Q: What surface of the target does this nanobody cover?

A: A patch of loops and adjoining helices, mixing acidic, polar and hydrophobic side chains, on a YARHG domain-containing protein from Methyloligella. All structures and binding effects here are computed, not measured.

Q: The target sequence is: MQAYVTTAVAYALLLGTTVLATADMLKYDGMCAMGLASGKTIQTNCNISEEIAGMHYCFGSEEAKAKFMETPEPNIAKAEKFYQSLE

The starting nanobody is: QVQLVESGGGLVQAGGSLRLSCAASGITSEIIWMAWYRQDPGKQRALVARIFYFGYARYDDSVKGRFTISRDNAKNTVHLQMNSLKPEDTAVYYCNALAQEGLRHYWGQGTQVTVSS

Backbone model:
């Protein structure tokens, strides 16, 4: 439980709304999730995003978001694996 | 010949502040992130803070609210503002950059931070 509630900081600046989230709720520090699922590191300003199970995912384009959302669970698994390999 | 050069470390009393700086040269591709790690004697380096191109930052829980990481993309420079320092913050701090080309990590030589009671 601790990884999901460790901070209450930062998400509001990303969307221009009153939605509060921690940096731990922003997946991949704002990199395009579909990019990561495809083995690419694409920086985004998180203007295009989606919330999945309480976590905020960012995308480089509406097309990338749509593709990601066709099969979100496999794409999350791929993105997670690739993101961890950057460590 | 990539170089990451840290500066700003030193000795400070508990409750004080330090500002670490790191300038990266020789990296010709985009830098995915810049980060500060710390190393305690006999331990592996541990992430302290990381910042991405658009300014999104992640912090170790022990430093949240006290440390602020910032990045100047034009100069490939990263800073760590360390406020309300505690003796537990004593460590060697290393600058890290992850470059897009080859997904390669580069490391500085480290700068000592010592916080006295």
């Amino acid at each position: 439980m601790q990884a999901y509630v460790t901070t209450a900081v930062a998400y509001a600046l990303l969307l221009g709304t009153t939605v509060l989230a921690t940096a731990d709720m922003l997946k991949y520090d704002g990199m395009c999730a579909m990019g990561l699922a495809s083995g690419k590191t694409i920086q985004t300003n998180c203007n295009i995003s989606e919330e999945i199970a309480g976590m905020h995912y960012c995308f480089g384009s509406e097309e990338a978001k749509a593709k990601f959302m066709e099969t979100p669970e496999p794409n999350i698994a791929k993105a997670e694996k690739f993101y961890q390999s950057l460590e | 010949q990539v170089q990451l050069v840290e500066s700003g470390g030193g000795l400070v009393q508990a409750g004080g502040s330090l500002r670490l700086s790191c300038a990266a040269s020789g990296i010709t591709s985009e830098i995915i992130w810049m980060a500060w790690y710390r190393q305690d004697p006999g331990k592996q380096r541990a992430l302290v803070a990381r910042i991405f191109y658009f300014g999104y930052a992640r912090y170790d829980d022990s430093v949240k609210g006290r440390f602020t990481i910032s990045r100047d993309n034009a100069k490939n420079t990263v800073h760590l503002q360390m406020n309300s320092l505690k003796p537990e913050d004593t460590a060697v701090y290393y600058c890290n950059a992850l470059a897009q080309e080859g997904l390669r990590h580069y490391w500085g030589q480290g700068t000592q931070v010592t916080v006295s009671s």

Where do they meet?

A: Numbering each chain sequentially, without an antibody scheme, binder R50, R58 and K64 form salt bridges with target E87, D29 and D24, respectively. The CDR2 aromatics lie against target loops, while CDR1 and CDR3 reach target T41 and L86.

Q: Do I32V, R50M and L103G together improve or worsen binding?

A: They worsen predicted binding greatly, leaving no reliable pose. Binder I32 originally rests on target T41, R50 pairs with target E87, and L103 covers target F82 and L86. Losing both charge and hydrophobic bulk may be responsible.

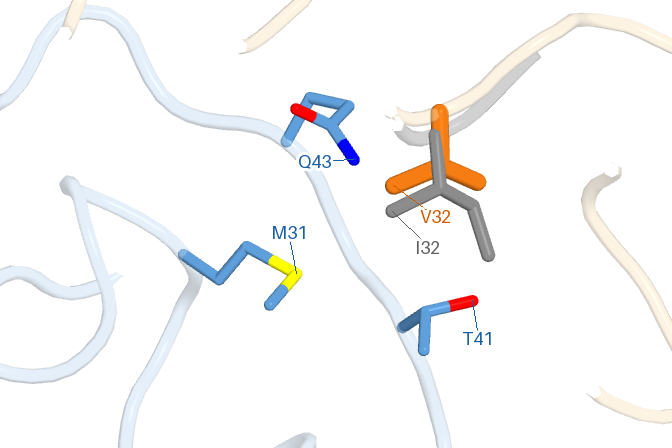
I32V overlaid on the earlier pose, with the old side chain gray, the new one orange, and target M31, T41 and Q43 blue. Throughout, dashed lines are the polar contacts of just the one model drawn; the discussion ignores those that don't recur across predictions.

Q: Would R50K, Y56D and L98I compromise the binder's hold?

A: Yes, severely, by prediction, and its placement becomes uncertain. Binder L98 only grazes target L86, but Y56 lies against target L26, D29 and G30. Aspartate there would put a negative charge beside target D29, a plausible cause that this trial cannot isolate.

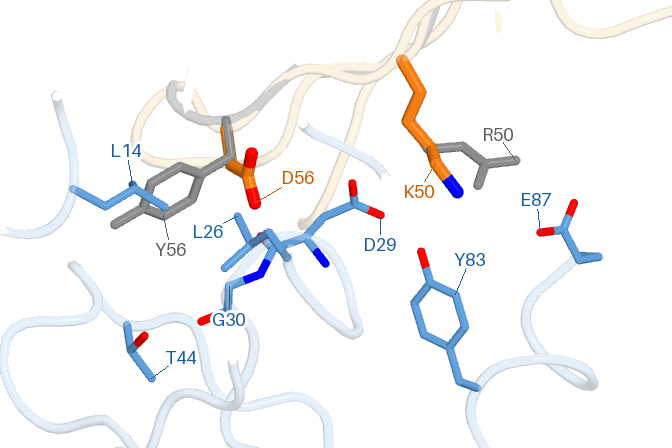
Y56D and R50K overlaid on the earlier pose, near target L26, D29 and E87.

Q: Would R50K alone bind better or worse than the running best?

A: About the same, as modelled. The shorter lysine loses the salt bridge to target E87, while binder I32 gains contact with target M31. That bridge seems dispensable here. The starting design stays.

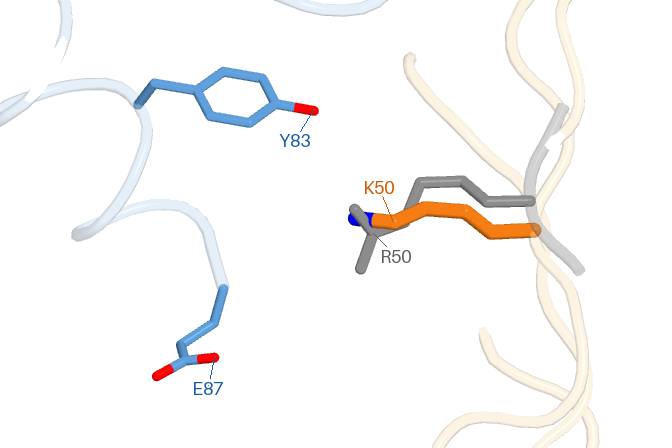
R50K beside target Y83 and E87.

Q: How does F52N compare with the running best?

A: It probably outperforms it, and is carried forward. The CDR2 phenylalanine leans on target D29 and M31; asparagine instead hydrogen-bonds to the D29 backbone. Binder W33 gains packing against target D29 and Y83, and binder R50 adds a salt bridge to D29, although binder Y56 loses its contact there. A smaller residue may let its neighbours settle closer.

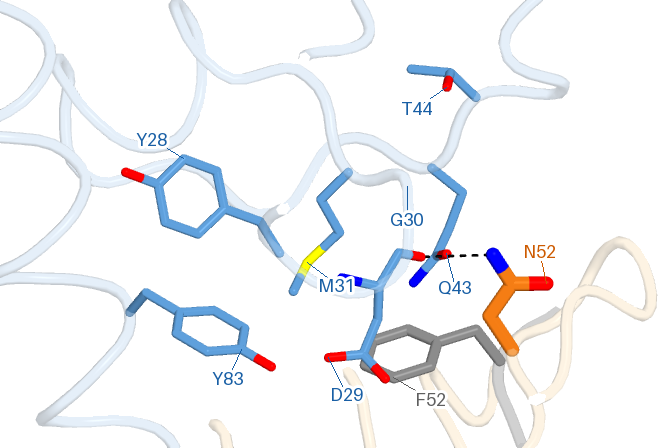
F52N among target D29, G30, M31 and Y83.

Q: Does adding F54Y improve or worsen binding?

A: Neither; the prediction looks neutral, so it is not kept. Both rings cover the target loop at Q43, T44 and N45, suggesting that the hydroxyl adds little. A new hydrogen bond from the binder's Y53 backbone to target Q43 brings no evident benefit.

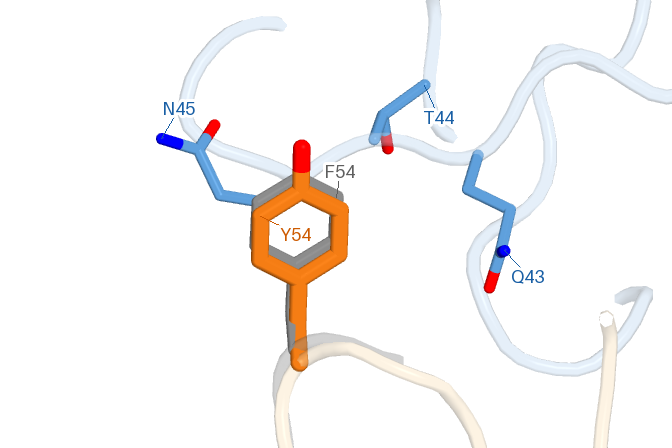
F54Y against target Q43, T44 and N45.

Q: With binder N52 in place, would R50K loosen the hold?

A: Unlikely; the predicted hold is unchanged, and arginine stays. Either side chain bridges to target D29 and E87 and hydrogen-bonds to target Y83, so the shared positive charge may be what counts. Binder R58 gains a bridge to target E87, while binder Y56 loses its hydrogen bond to the target's N45 backbone.

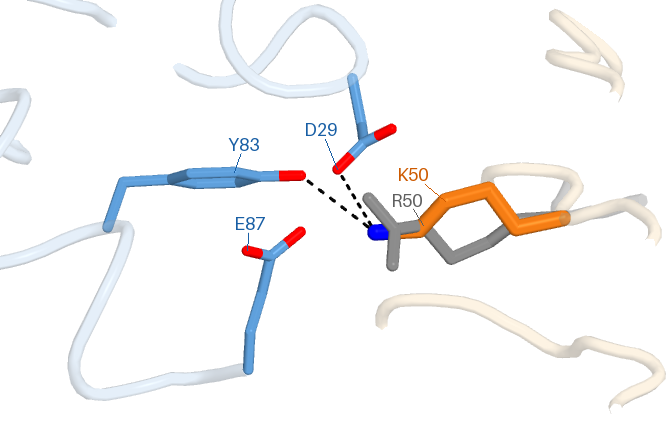
R50K with target D29, Y83 and E87.

Q: Would a variant with W33L, F54L and R58L bind better or worse?

A: Far worse, the prediction says, with no dependable binding mode. Leucines replace the CDR1 indole against target D29, M31 and Y83, the ring over target Q43 to N45, and a charge paired with target D29. They probably cannot substitute for all that flat surface and attraction, though each mutation's share is unknown.

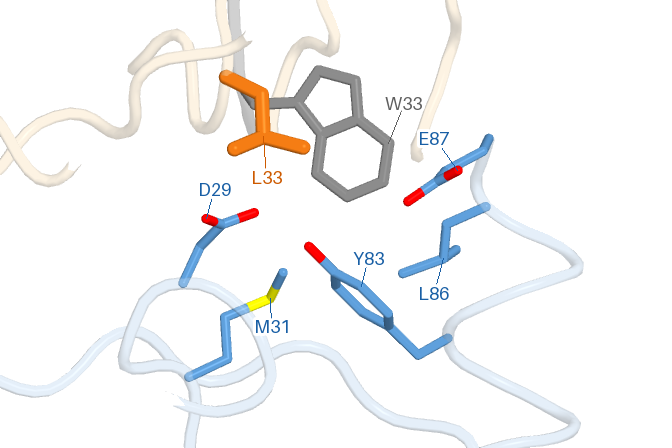
W33L near target D29, M31 and Y83.

Q: How do I32Y, Y53P and F54R fare against the running best?

A: They probably underperform it badly, and no clear pose emerges. Beforehand, binder I32 touches target T41 and Q43, Y53 skims target Q43, and F54 covers that same loop. Proline might distort CDR2, tyrosine might crowd the interface, and arginine might pack less well than a ring.

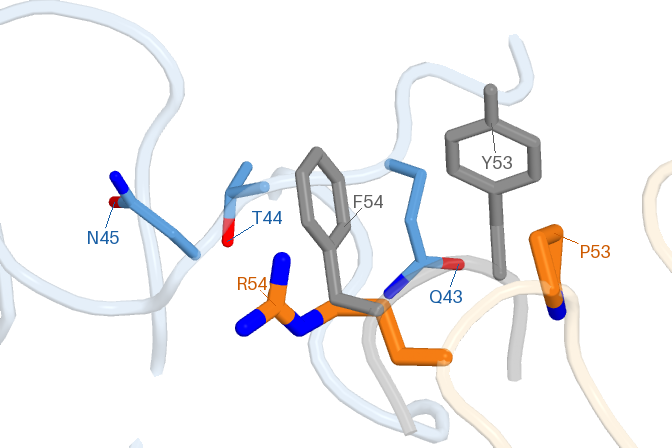
F54R and Y53P beside target Q43, T44 and N45.

Q: Do W33I, N52F and Y56H help or hurt binding?

A: They hurt predicted binding greatly, and the new contacts cannot be trusted. The trial reverses the helpful F52N, removes the indole from target D29, M31 and Y83, and shrinks the ring against target L26 and C46. These costs may add up.

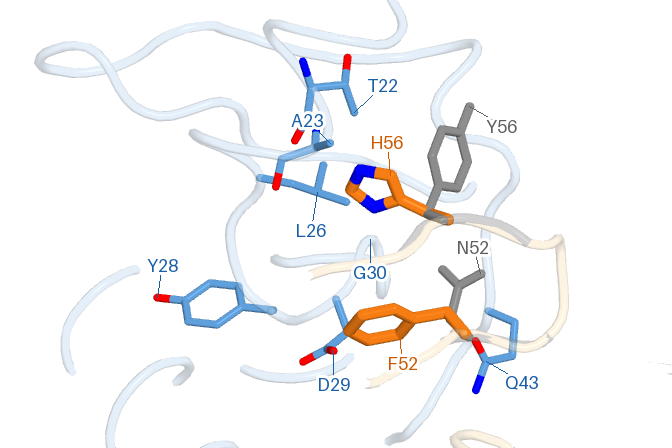
Y56H and N52F overlaid on the earlier pose, near target L26, D29 and G30.

Q: Would W33Y with R50Y compromise the hold?

A: Yes, a large loss is expected, with no settled pose. Tyrosine offers less surface than binder W33 and cannot reproduce the salt bridges from binder R50 to target D29 and E87. Either change could be responsible.

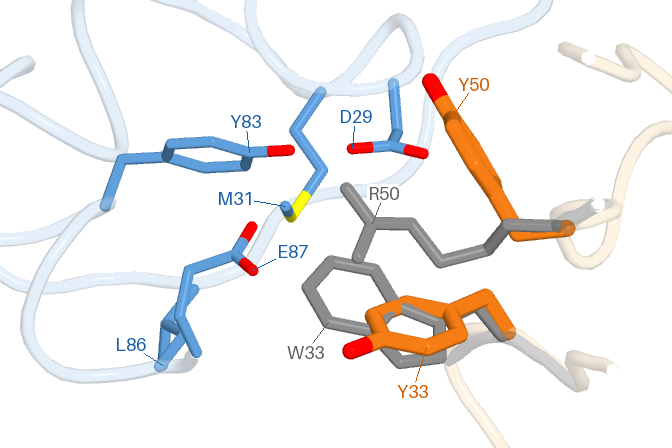
W33Y and R50Y overlaid on the earlier pose, near target D29, Y83 and E87.

Q: Would R50K, N52S and F54Y together bind better or worse?

A: Better, as modelled, and all three join the running best. Binder K50 keeps both salt bridges and Y54 keeps the loop packing, while S52 gives up the hydrogen bond to the target's D29 backbone. Binder W33 trades target D29 for E87, binder I32 and Y56 gain target M31 and D29 respectively, and binder L103 leaves target T41. R50K and F54Y are each neutral alone, so serine or the combination may allow a better fit.

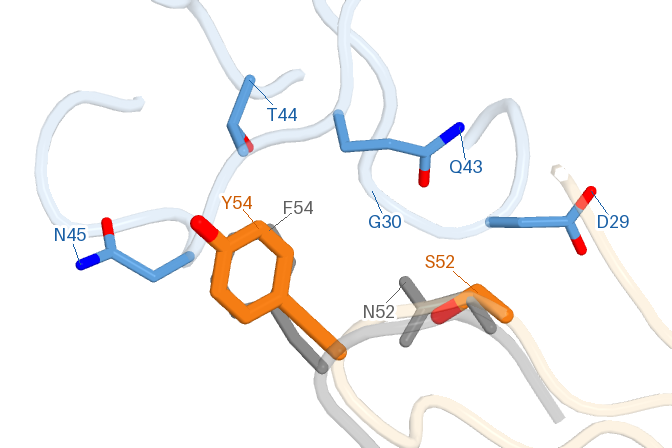
F54Y and N52S with target D29, Q43, T44 and N45.

Q: How does K50R with Y56S compare?

A: It probably underperforms the running best and is dropped. Arginine preserves lysine's polar contacts. Binder Y56, however, covers target L26, D29, G30 and C46 and bonds to the N45 backbone, whereas serine merely brushes L26 and D29. Since arginine and lysine look interchangeable in earlier trials, the missing ring is the likelier cause.

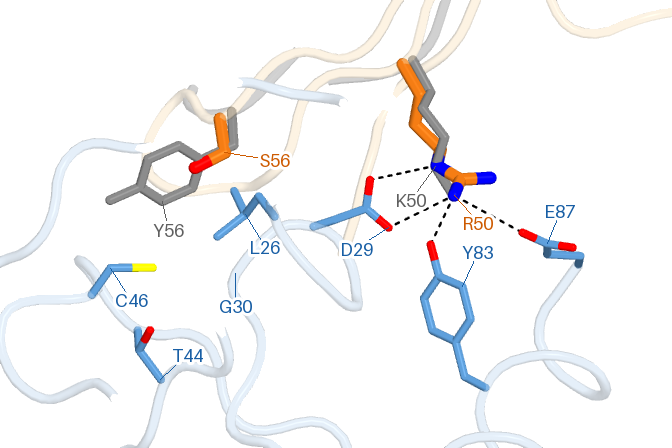
Y56S and K50R with target L26, D29, C46 and E87.

Q: Do I32H, Y56M and R58H improve or worsen binding?

A: They worsen it sharply in the prediction, even though binder H32 adds hydrogen bonds to target T41 and Q43. Binder M56 retains some packing but loses target D29 and the N45 backbone bond. Binder H58 just reaches target A23, forfeiting arginine's bridges to target D29 and E87 and its bond to Y83. CDR3 also loses a hydrogen bond to target T41 and packing against F82. The losses apparently outweigh the gains.

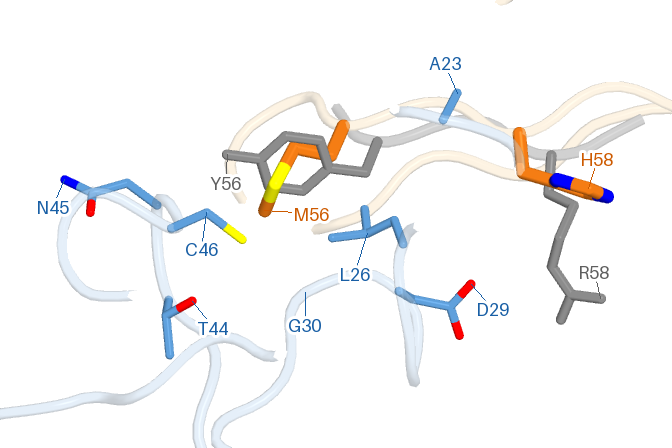
Y56M and R58H near target A23, L26, D29 and C46.

Q: Would Y56F with L103W weaken the hold?

A: Unlikely; the hold is predicted to tighten, and both are kept. Binder F56 swaps the hydrogen bond to target N45 for packing against it and retains its other contacts. In CDR3, W103 covers target F82 and L86 as leucine does, but also reaches target G39 and hydrogen-bonds to T41. Binder Q100 gains a bond to that threonine's backbone. An indole spanning helix and loop could explain the gain, but neither mutation is tested alone.

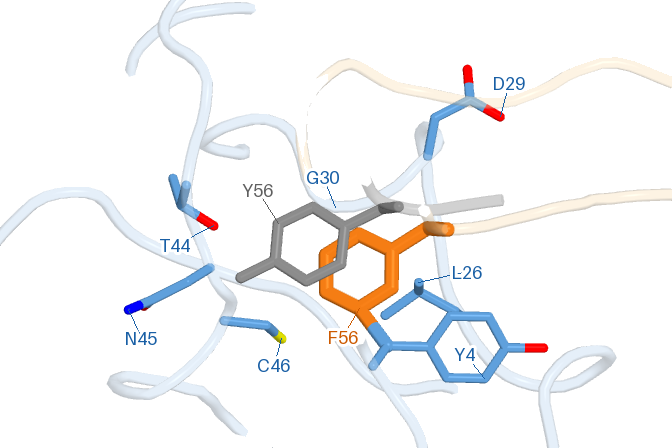
Y56F among target L26, D29, G30, N45 and C46.

Q: Would the variant with K50V and F56I bind better or worse?

A: Far worse, by prediction, with no convincing placement. Valine cannot make lysine's bridges to target D29 and E87, and branched isoleucine probably fits the target loops around G30 and C46 less well than a flat ring.

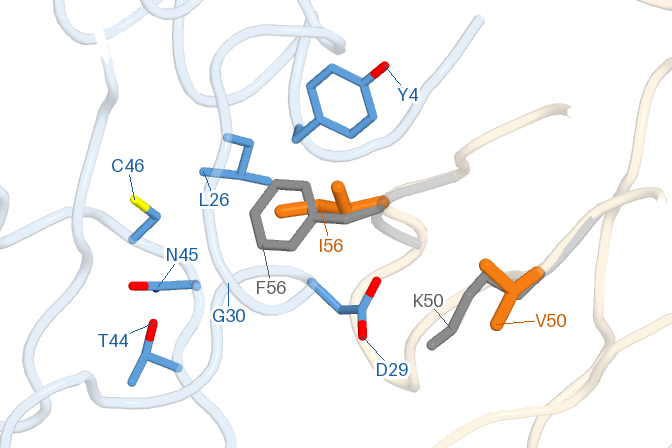
F56I and K50V overlaid on the earlier pose, near target L26, D29, G30 and C46.

Q: How do Y54E and F56Y measure up to the running best?

A: They probably fall far short, and the pose is unresolved. Earlier designs accommodate tyrosine at binder position 56, so suspicion falls on glutamate, which replaces the ring over target Q43, T44 and N45 with a negative charge.

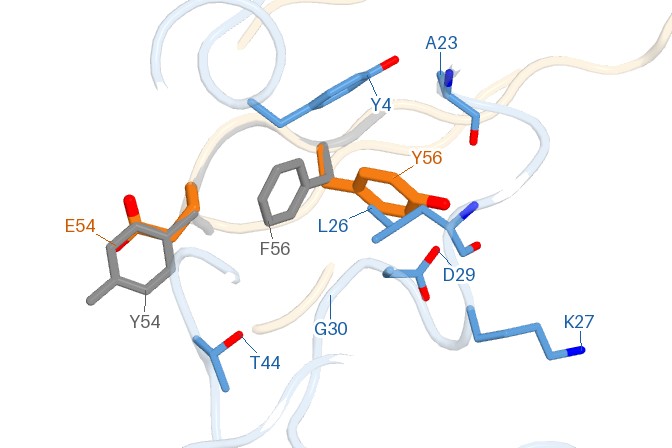
F56Y and Y54E overlaid on the earlier pose, near target L26, D29 and T44.

Q: Which design comes out best overall?

A: The one carrying R50K, F52S, F54Y, Y56F and L103W, predicted to bind far better than the start, with a confidently modelled interface: QVQLVESGGGLVQAGGSLRLSCAASGITSEIIWMAWYRQDPGKQRALVAKISYYGFARYDDSVKGRFTISRDNAKNTVHLQMNSLKPEDTAVYYCNALAQEGWRHYWGQGTQVTVSS

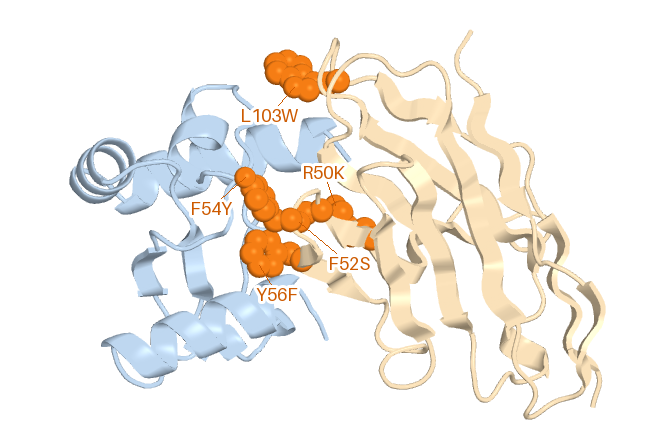
The final complex, with the target pale blue, the binder pale orange, and side chains that differ from the start as orange spheres.

Q: What does this target want from a binder?

A: The predictions favor positive charges facing target D29 and E87: lysine or arginine at binder position 50, and arginine at 58. They favor phenylalanine or tyrosine at binder 54 and 56 to cover the target loops, with a small polar residue at 52. Tryptophans at binder 33 and 103 suit the target helix bearing F82, Y83 and L86.

They argue against acidic or smaller replacements for the binder's rings at 54 and 56, shrinking its W33, or removing its charges at 50 and 58. Those warnings come from combined mutations, so each position's individual cost remains an inference.